Mutating a minibinder against a BamD-like protein

A phenylalanine on a loop, beside a methionine, was the landmark of the site on the target, an outer membrane lipoprotein BamD-like domain-containing protein from unclassified Elusimicrobiota. All structures and binding effects described here were computed, not measured.

The target sequence was: MKKINTLKRLACALLLLSAGLLSGCSLNRTAARVTSGVIHRGLPSVYSQEDPQYVKEALPANLQLMEILLTSHPDNKRLLTNTAQGFCGYALLFLEDGNPVRASGFYKKGEIYSARALKGAAPVAAKKTDLAPLFWNTFCKALYININRDDPEAVAELPTLEPAIEKLLELDPSYYYNGPRTLMGAYYSIRPRMFGGDPDKARAHFELALKGGGEHFLMNRLMYAKLGAVAAQDQELFENLLNYIISAETREGETRLPDEVAKIKAKKLLEAKDELF

The starting binder, 94 residues long, was: DLEEFKKFIIKFIKKVYGEKRAERFEKRLERARESGNLDRFFRRLFNILKQMKYWVIAFIRKKSGDKKELKELAKELKKLYIRLERRYRRFKRR

Backbone model:
Amino acid sequence: MKKINTLKRLACALLLLSAGLLSGCSLNRTAARVTSGVIHRGLPSVYSQEDPQYVKEALPANLQLMEILLTSHPDNKRLLTNTAQGFCGYALLFLEDGNPVRASGFYKKGEIYSARALKGAAPVAAKKTDLAPLFWNTFCKALYININRDDPEAVAELPTLEPAIEKLLELDPSYYYNGPRTLMGAYYSIRPRMFGGDPDKARAHFELALKGGGEHFLMNRLMYAKLGAVAAQDQELFENLLNYIISAETREGETRLPDEVAKIKAKKLLEAKDELF
Amino acid sequence: DLEEFKKFIIKFIKKVYGEKRAERFEKRLERARESGNLDRFFRRLFNILKQMKYWVIAFIRKKSGDKKELKELAKELKKLYIRLERRYRRFKRR
């Protein structure tokens, strides 16, 4: 009786120990899910910052941390998507104007991470659950092509963006402050007329980008001025859009950081008007 | 001679980008010339020729559009770029 009870207690102890070890094997997956969730929920605080220089100095270390987490959890879709957004957002806000070579590298990293989140699926096969990684993949590719217009291979890839943008418009045209509308406006702006460009179609998409949830996202107006107004050679539209950005009060919330950067970029772009018109 | 050369380039800009863009580009070139900023004048010409060439090359590689017309356009853009380089070098030596 006592020896049998002792053996039962040892067997229970071994089972509990084995369960603990099996639970240990799942802790890395749980830790990655929890960490990616914290990063995802914390991104609004990064984009709510009013001081662009603080973010410019802090974000690269955080991007490296996200890459470190991805070596342990390489297929985490949310972490991949947020990492892609981080690299391409950083390059757009802080690198493109002063260091286009480094910006190109960041755009390529974002493209690679978002493509991994899509598992190589073609844009036409994208589902609603692919909305975010498809958007950031298309965003990163578009920005890469835009700053590499002196590379015929980069330029040759521009038409491949159209089915991706069309799928984004089908899934959710309002995503990321009407981002798909801004992407289509950019697409028609940067192409010469001979090669499928259309300033009137660009204008129509940009005007839609400025409605609803995109109305107060100042980067939409910046892109409209930089790409749409220039493609149309409409200097009055260009100046009106930029003056609106410069005079706008920045709003508390998730657009604060990109709005502050958009104001800086708008002042610089306005000073360059003689280069453009 | 430089004015005639500019007119040739404007013809190709009109073909590639359309009439409104060609008109506005020509006005920008004249402002640079009238201000005496010939470095800006040449830079604007180099940039637009290079951009047109890259678009033509990209479309030849994709086999999109009229391939004969694109190959002829690429040849002409290359000639204009080389002629522009020679004129700029002569300007800088003065």
């Amino acid at each position: 009786m006592k020896k049998i009870n002792t053996l039962k207690r040892l067997a229970c102890a071994l089972l509990l120990l084995s369960a603990g070890l099996l639970s240990g094997c799942s802790l890395n997956r749980t830790a990655a899910r929890v960490t990616s969730g914290v990063i995802h929920r914390g991104l609004p605080s990064v984009y709510s910052q009013e001081d662009p220089q603080y973010v410019k100095e802090a974000l690269p270390a955080n991007l490296q941390l996200m890459e470190i987490l991805l070596t342990s959890h390489p297929d985490n879709k949310r972490l991949l998507t947020n990492t892609a957004q981080g690299f391409c957002g950083y390059a757009l806000l802080f690198l493109e104007d002063g260091n286009p070579v480094r910006a190109s590298g960041f755009y390529k990293k974002g493209e690679i991470y978002s493509a991994r989140a899509l598992k190589g699926a073609a844009p036409v096969a994208a589902k609603k659950t692919d909305l975010a990684p498809l958007f950031w993949n298309t965003f990163c590719k578009a920005l890469y092509i835009n700053i590499n217009r002196d590379d015929p291979e980069a330029v040759a890839e521009l038409p491949t963006l159209e089915p991706a943008i069309e799928k984004l418009l089908e899934l959710d045209p309002s995503y990321y402050y009407n981002g798909p509308r801004t992407l289509m406006g950019a697409y028609y702006s940067i192409r010469p007329r001979m090669f499928g460009g259309d300033p009137d179609k660009a204008r129509a998409h940009f005007e839609l980008a400025l409605k609803g949830g995109g109305e107060h996202f100042l980067m939409n107006r910046l892109m409209y001025a930089k790409l749409g107004a220039v493609a149309a050679q409409d200097q009055e539209l260009f100046e009106n859009l930029l003056n609106y950005i410069i005079s706008a009060e920045t709003r508390e919330g998730e657009t604060r950081l990109p709005d502050e950067v958009a104001k800086i970029k708008a002042k610089k772009l306005l000073e360059a008007k003689d280069e453009l018109f | 001679d430089l004015e005639e050369f500019k007119k040739f380039i404007i013809k190709f800009i009109k073909k590639v980008y359309g009439e409104k863009r060609a008109e506005r580009f020509e006005k920008r070139l004249e402002r640079a010339r009238e201000s005496g900023n010939l470095d800006r004048f040449f830079r604007r010409l180099f940039n637009i020729l290079k951009q047109m060439k890259y678009w033509v090359i990209a479309f030849i590689r994709k086999k999109s559009g009229d391939k004969k017309e694109l190959k002829e356009l690429a040849k002409e853009l290359k000639k204009l770029y080389i002629r522009l380089e020679r004129r700029y070098r002569r300007f800088k030596r003065r």

That phenylalanine, Phe195, and the nearby Pro192 and Met194 met the binder's first, third and fourth helices. The third helix also lay across a helical target patch around Pro152 and Ala156, while basic binder residues reached toward the target's Gln233 and its C-terminal stretch, Asp274 to Phe277. Each round mutated the working design, meaning the best one so far.

Round 1. The mutation p.Trp55Phe shrank a ring in the binder's third helix that had rested against target Val155, Leu158, Arg191, Pro192 and Phe195. It weakened predicted affinity and was dropped. Phenylalanine reached the same residues but probably filled the space between them less fully. Farther away, binder Arg28 lost its contacts with target Gln233 and Leu276.

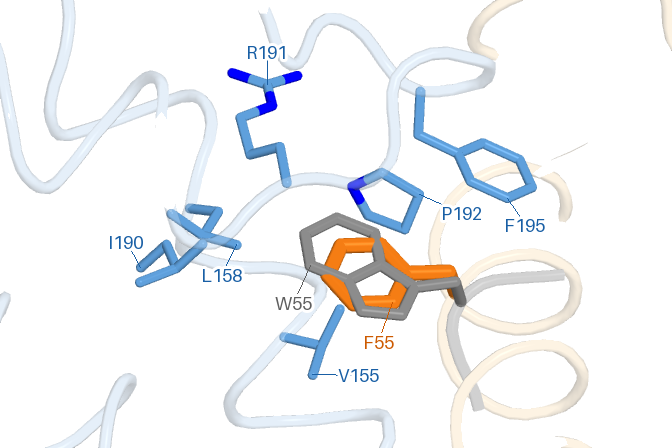
The p.Trp55Phe site, with the old side chain gray, the new one orange, and target residues including Val155, Leu158 and Phe195 blue. In every panel, a dashed line is a polar contact in that particular model; some don't hold up in repeat predictions, and the text doesn't count them.

Round 2. The pair p.Arg44Met + p.Tyr54Arg altered the third helix, where Arg44 had hydrogen-bonded to the backbone of target Asp274 and Tyr54 had leaned on target Asp150 and Pro152. Once both were made, the binder was expected to grip more tightly, and it became the working design. Met44 made no lasting contact, while Arg54 kept the packing and bonded to the Asp150 backbone. Binder Lys20 also settled against target Gln233. A positive charge may have suited the acidic surroundings of position 54, but neither mutation was tested alone.

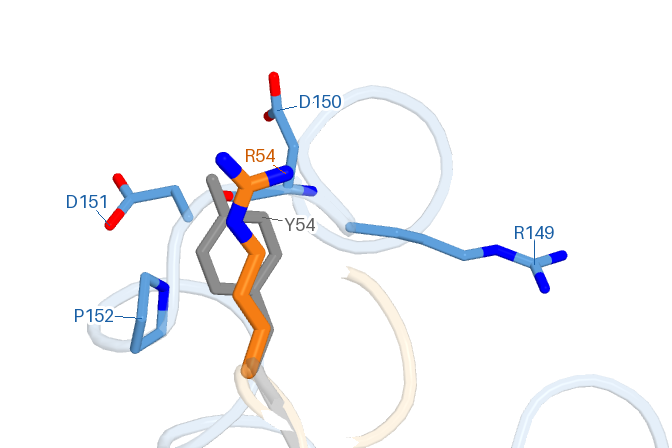
The p.Tyr54Arg site beside target Arg149, Asp150, Asp151 and Pro152.

Round 3. In the first helix, p.Val16Phe enlarged a residue that had touched target Pro192 and formed backbone-to-backbone hydrogen bonds with Arg193 and Met194. The variant was predicted to underperform the working design and was set aside. It retained those interactions and added packing against target Met194 and Phe195, so the contacts did not explain the loss.

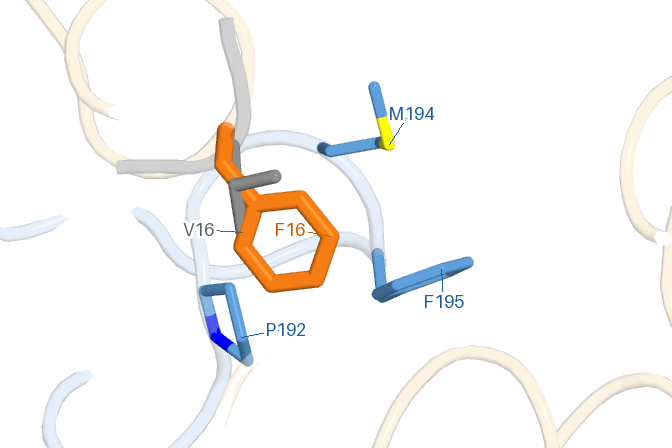
The p.Val16Phe site with target Pro192, Met194 and Phe195.

Round 4. The set p.Arg40Ala + p.Ile57Glu + p.Leu73Asn spanned the third and fourth helices. Arg40 had grazed target Asp274 and Glu275, Ile57 had covered Pro152, and Leu73 had met Met194. Predicted affinity fell sharply, and the set was discarded. The binder could no longer be placed reliably on the target. Polar groups at formerly hydrophobic contacts were a plausible cause, since burying them costs favorable interactions with water.

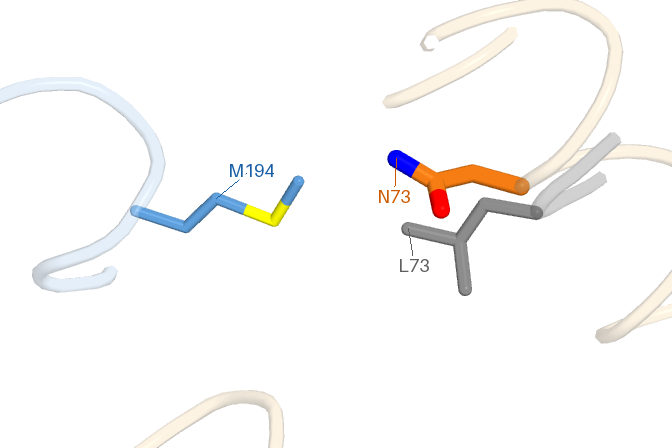
The p.Leu73Asn site near target Met194, with the variant overlaid on the earlier design's pose.

Round 5. The mutation p.Ala32Tyr put a large ring at a second-helix position that had made no consistent target contact. With it, the binder was expected to grip far more loosely, so alanine stayed. Tyr32 bonded to the backbone of target Asp274, but binder Lys20 lost hold of target Ala232 and Gln233. In this design, accommodating the ring may have shifted the helix.

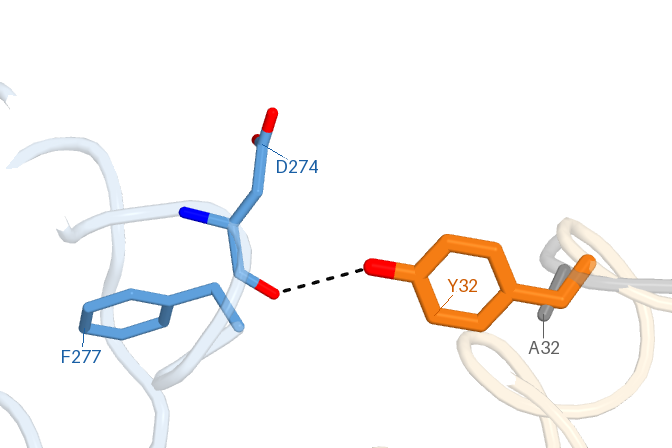
The p.Ala32Tyr site near target Asp274 and Phe277, with the old binder overlaid on the new pose.

Round 6. The mutation p.Arg54Met replaced the arginine that had lain against target Asp150 and Pro152 and bonded to the Asp150 backbone. The variant outperformed the working design in the prediction and took its place. Methionine kept the packing without the hydrogen bond. This suggested that neither charge nor bond was essential, and that a flexible nonpolar chain suited the proline ring.

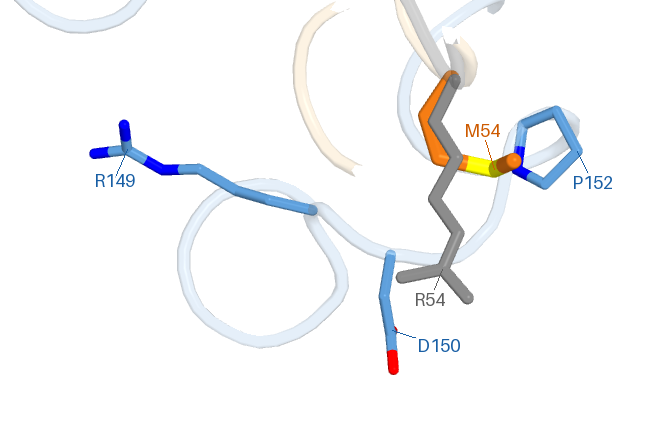
The p.Arg54Met site with target Arg149, Asp150 and Pro152.

Round 7. The pair p.Lys15Glu + p.Tyr17His changed the first helix, where Lys15 had brushed target Met194 and Tyr17 had rested on Pro192. Computed affinity weakened greatly, and both were rejected. No dependable model of the complex emerged, so there were no new contacts to interpret. The charge reversal, the smaller and more polar ring, or both could have been responsible.

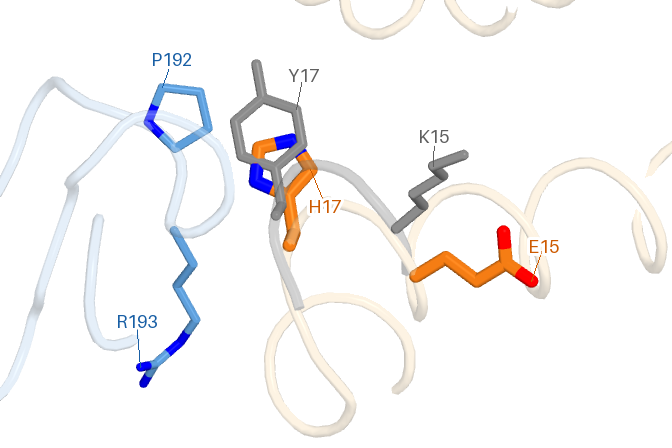
The p.Lys15Glu + p.Tyr17His sites with target Pro192 and Arg193.

Round 8. The single mutation p.Tyr17Asp took the same tyrosine ring away from target Pro192. Once it was made, the modelled grip was looser than that of the working design, which kept its tyrosine. Asp17 still touched Pro192 and bonded to the target's Arg193 backbone, but binder Val16 lost its contacts with both and packed against target Met194 instead. A short, charged side chain was probably a poor substitute for an aromatic face against proline.

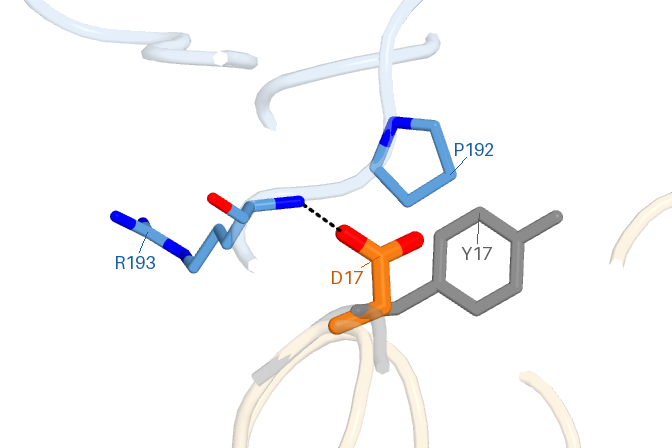
The p.Tyr17Asp site with target Pro192 and Arg193.

Round 9. The pair p.Val16Gly + p.Arg61Ile removed the valine side chain lying on target Pro192 and a third-helix salt bridge to target Glu153. It was predicted to fall far short of the working design and was abandoned. Gly16 kept only its backbone bond to target Met194, while Ile61 lay against target Pro152 and Ala156. Lost packing, glycine's tendency to loosen helices and the missing charge pair may each have contributed.

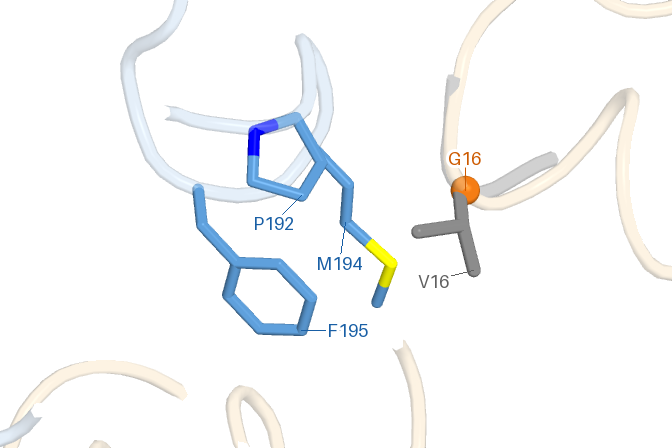
The p.Val16Gly site with target Pro192, Met194 and Phe195.

Round 10. The set p.Val16Phe + p.Phe59Tyr + p.Lys62Ile combined a first-helix mutation with two in the third helix, at residues that had touched target Pro192, Phe195 and Ala156, respectively. Predicted affinity improved, and all three entered the working design. Phe16 kept the backbone bonds and lay against target Met194 and Phe195, Tyr59 added a hydrogen bond to the Phe195 backbone, and Ile62 covered target Ala156 and Pro159. Binder Arg40 also gained a salt bridge to target Glu275. Because p.Val16Phe alone had been unfavorable, its companions presumably either outweighed its cost or changed how the ring fitted.

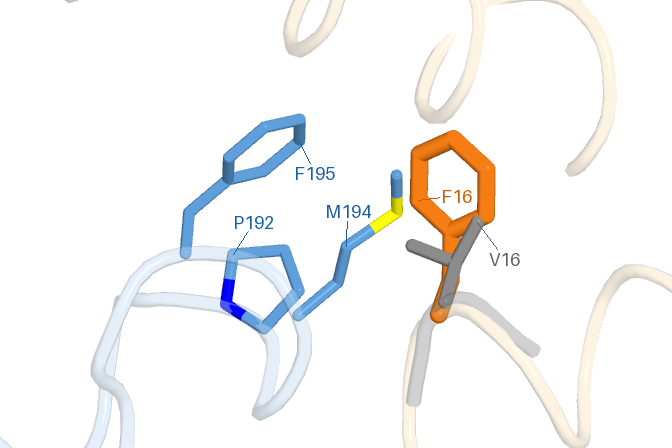
The p.Val16Phe site beside target Pro192, Met194 and Phe195.

Round 11. The pair p.Ala32Tyr + p.Ile82Glu changed second- and fourth-helix residues that had no stable contact with the target. With both made, the binder was expected to grip about as tightly as before, and neither was adopted. Tyr32 only skimmed target Asp274 and Glu275, and Glu82 found no steady partner. The heavy penalty of round 5 did not recur, suggesting that it depended on the rest of the sequence.

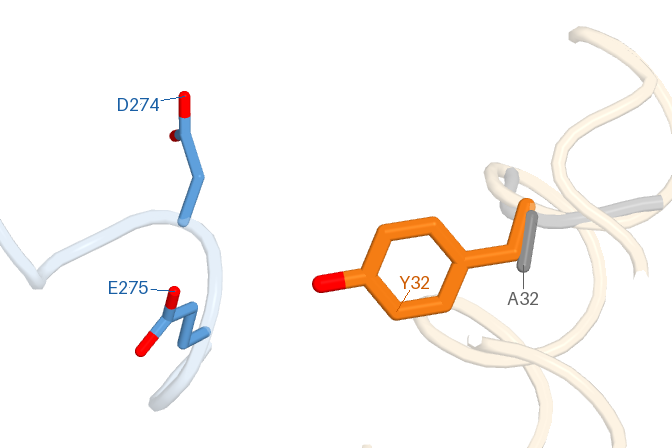
The p.Ala32Tyr site with target Asp274 and Glu275.

Round 12. The set p.Lys15Leu + p.Arg24Ile + p.Leu73Gly replaced Lys15 and Leu73, both against target Met194, and the second helix's Arg24, against target Gln233. It underperformed the working design by a wide predicted margin and was dropped. Ile24 still met Gln233, but Leu15 hardly reached Met194 and Gly73 lost it altogether. Binder Lys20 also let go of target Ala232 and Gln233. Uncovering Met194 was a likely cost, consistent with round 4, although Leu73 was never mutated alone.

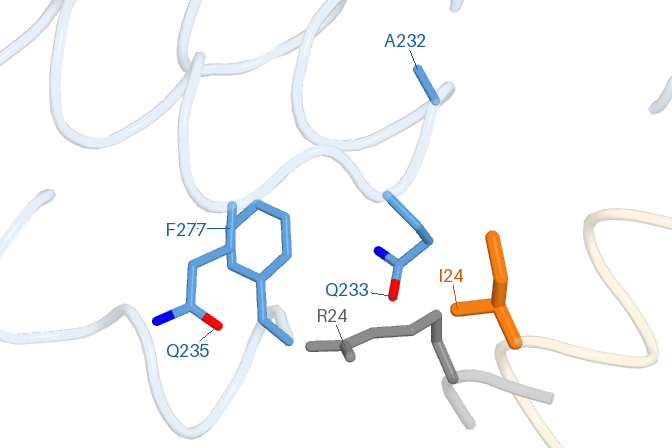
The p.Arg24Ile site with target Ala232, Gln233, Gln235 and Phe277.

Round 13. The set p.Lys15Arg + p.Arg61Phe + p.Ile62Leu altered the lysine on target Met194, the arginine paired with Glu153, and the isoleucine over Ala156 and Pro159. Modelled affinity weakened, so the working design stood. Arg15 and Leu62 preserved their predecessors' contacts, whereas Phe61 made no lasting one. The lost salt bridge was the simplest explanation, though the conservative swaps could also have mattered.

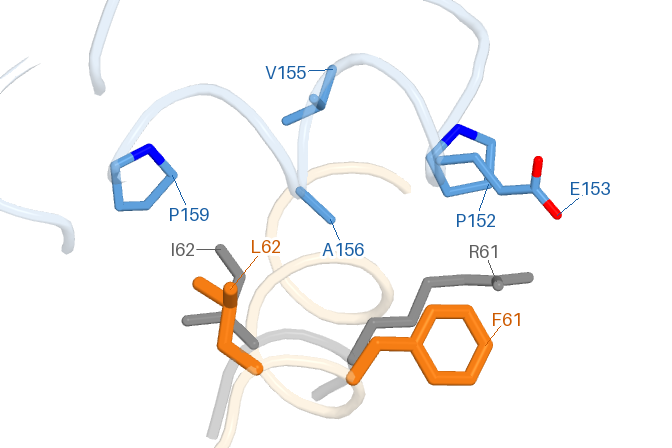
The p.Arg61Phe + p.Ile62Leu sites with target residues including Glu153, Ala156 and Pro159.

Round 14. The pair p.Lys15Tyr + p.Tyr59Phe replaced the lysine against target Met194 and the tyrosine bonded to the backbone of target Phe195. Once these were made, the predicted grip loosened, and neither was kept. Both new rings maintained the packing, but Phe59, lacking a hydroxyl, lost the hydrogen bond. That pointed to a useful role for the bond without ruling out a cost at position 15.

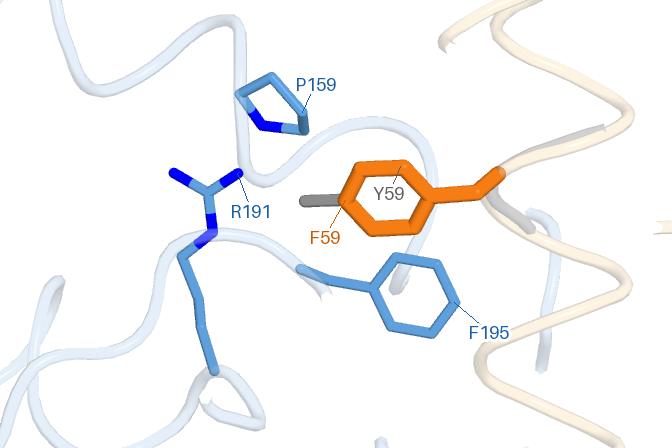
The p.Tyr59Phe site with target Pro159, Arg191 and Phe195.

Round 15. The mutation p.Ile62Glu put a negative charge where isoleucine had covered target Ala156 and Pro159. The variant was computed to underperform the working design, so isoleucine stayed. Glu62 touched only Pro159, binder Tyr59 lost its bond to target Phe195, and binder Arg40 lost its salt bridge to target Glu275. A carboxylate probably suited this nonpolar patch poorly.

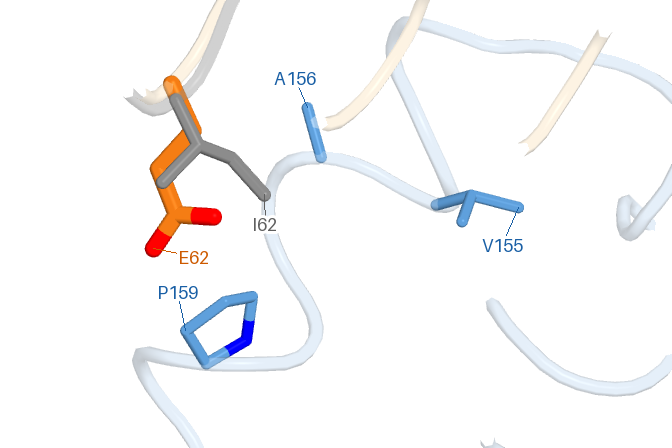
The p.Ile62Glu site with target Val155, Ala156 and Pro159.

The best design overall came from round 10 and carried p.Val16Phe + p.Arg44Met + p.Tyr54Met + p.Phe59Tyr + p.Lys62Ile relative to the start. It was predicted to bind far better than the starting binder, with a confidently modelled interface.

Its sequence was: DLEEFKKFIIKFIKKFYGEKRAERFEKRLERARESGNLDRFFRMLFNILKQMKMWVIAYIRIKSGDKKELKELAKELKKLYIRLERRYRRFKRR

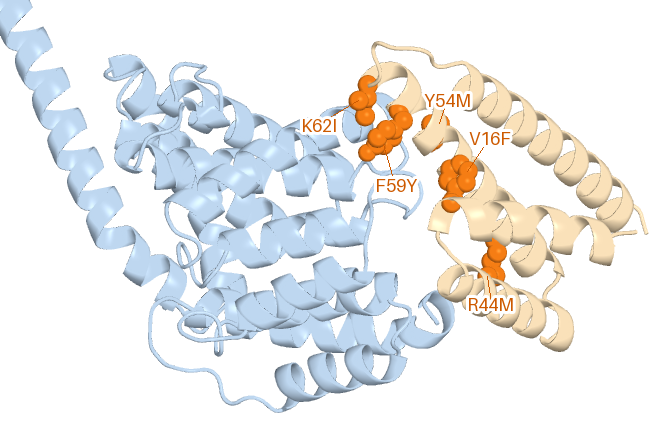
The final complex, with the target pale blue, the binder pale orange, and side chains that differ from the start as orange spheres.

The predictions favored a binder that surrounded the target's Pro192 to Phe195 loop with aromatic and aliphatic side chains. On the binder, that meant tryptophan at 55, tyrosines at 17 and 59, and leucines at 70 and 73. Position 16 supplied backbone hydrogen bonds, with phenylalanine favored there only alongside the mutations at 59 and 62. Around the target's helical patch, the preferred design used nonpolar Met54, Ile57, Ala58 and Ile62, with Arg61 pairing with target Glu153. Along the polar edge, binder Lys20, Arg28, Arg31 and Arg40 engaged the target's Gln233 region and C-terminus.

The predictions argued against a smaller ring at binder position 55 and acidic residues at 17 or 62. Combined mutations also cautioned, less directly, against glycine at 16 or 73, polar residues at 57 or 73, and giving up Arg61. Tyrosine at 32 brought no predicted benefit. Overall, keeping the target's nonpolar surfaces covered appeared to matter more than simply adding hydrogen bonds.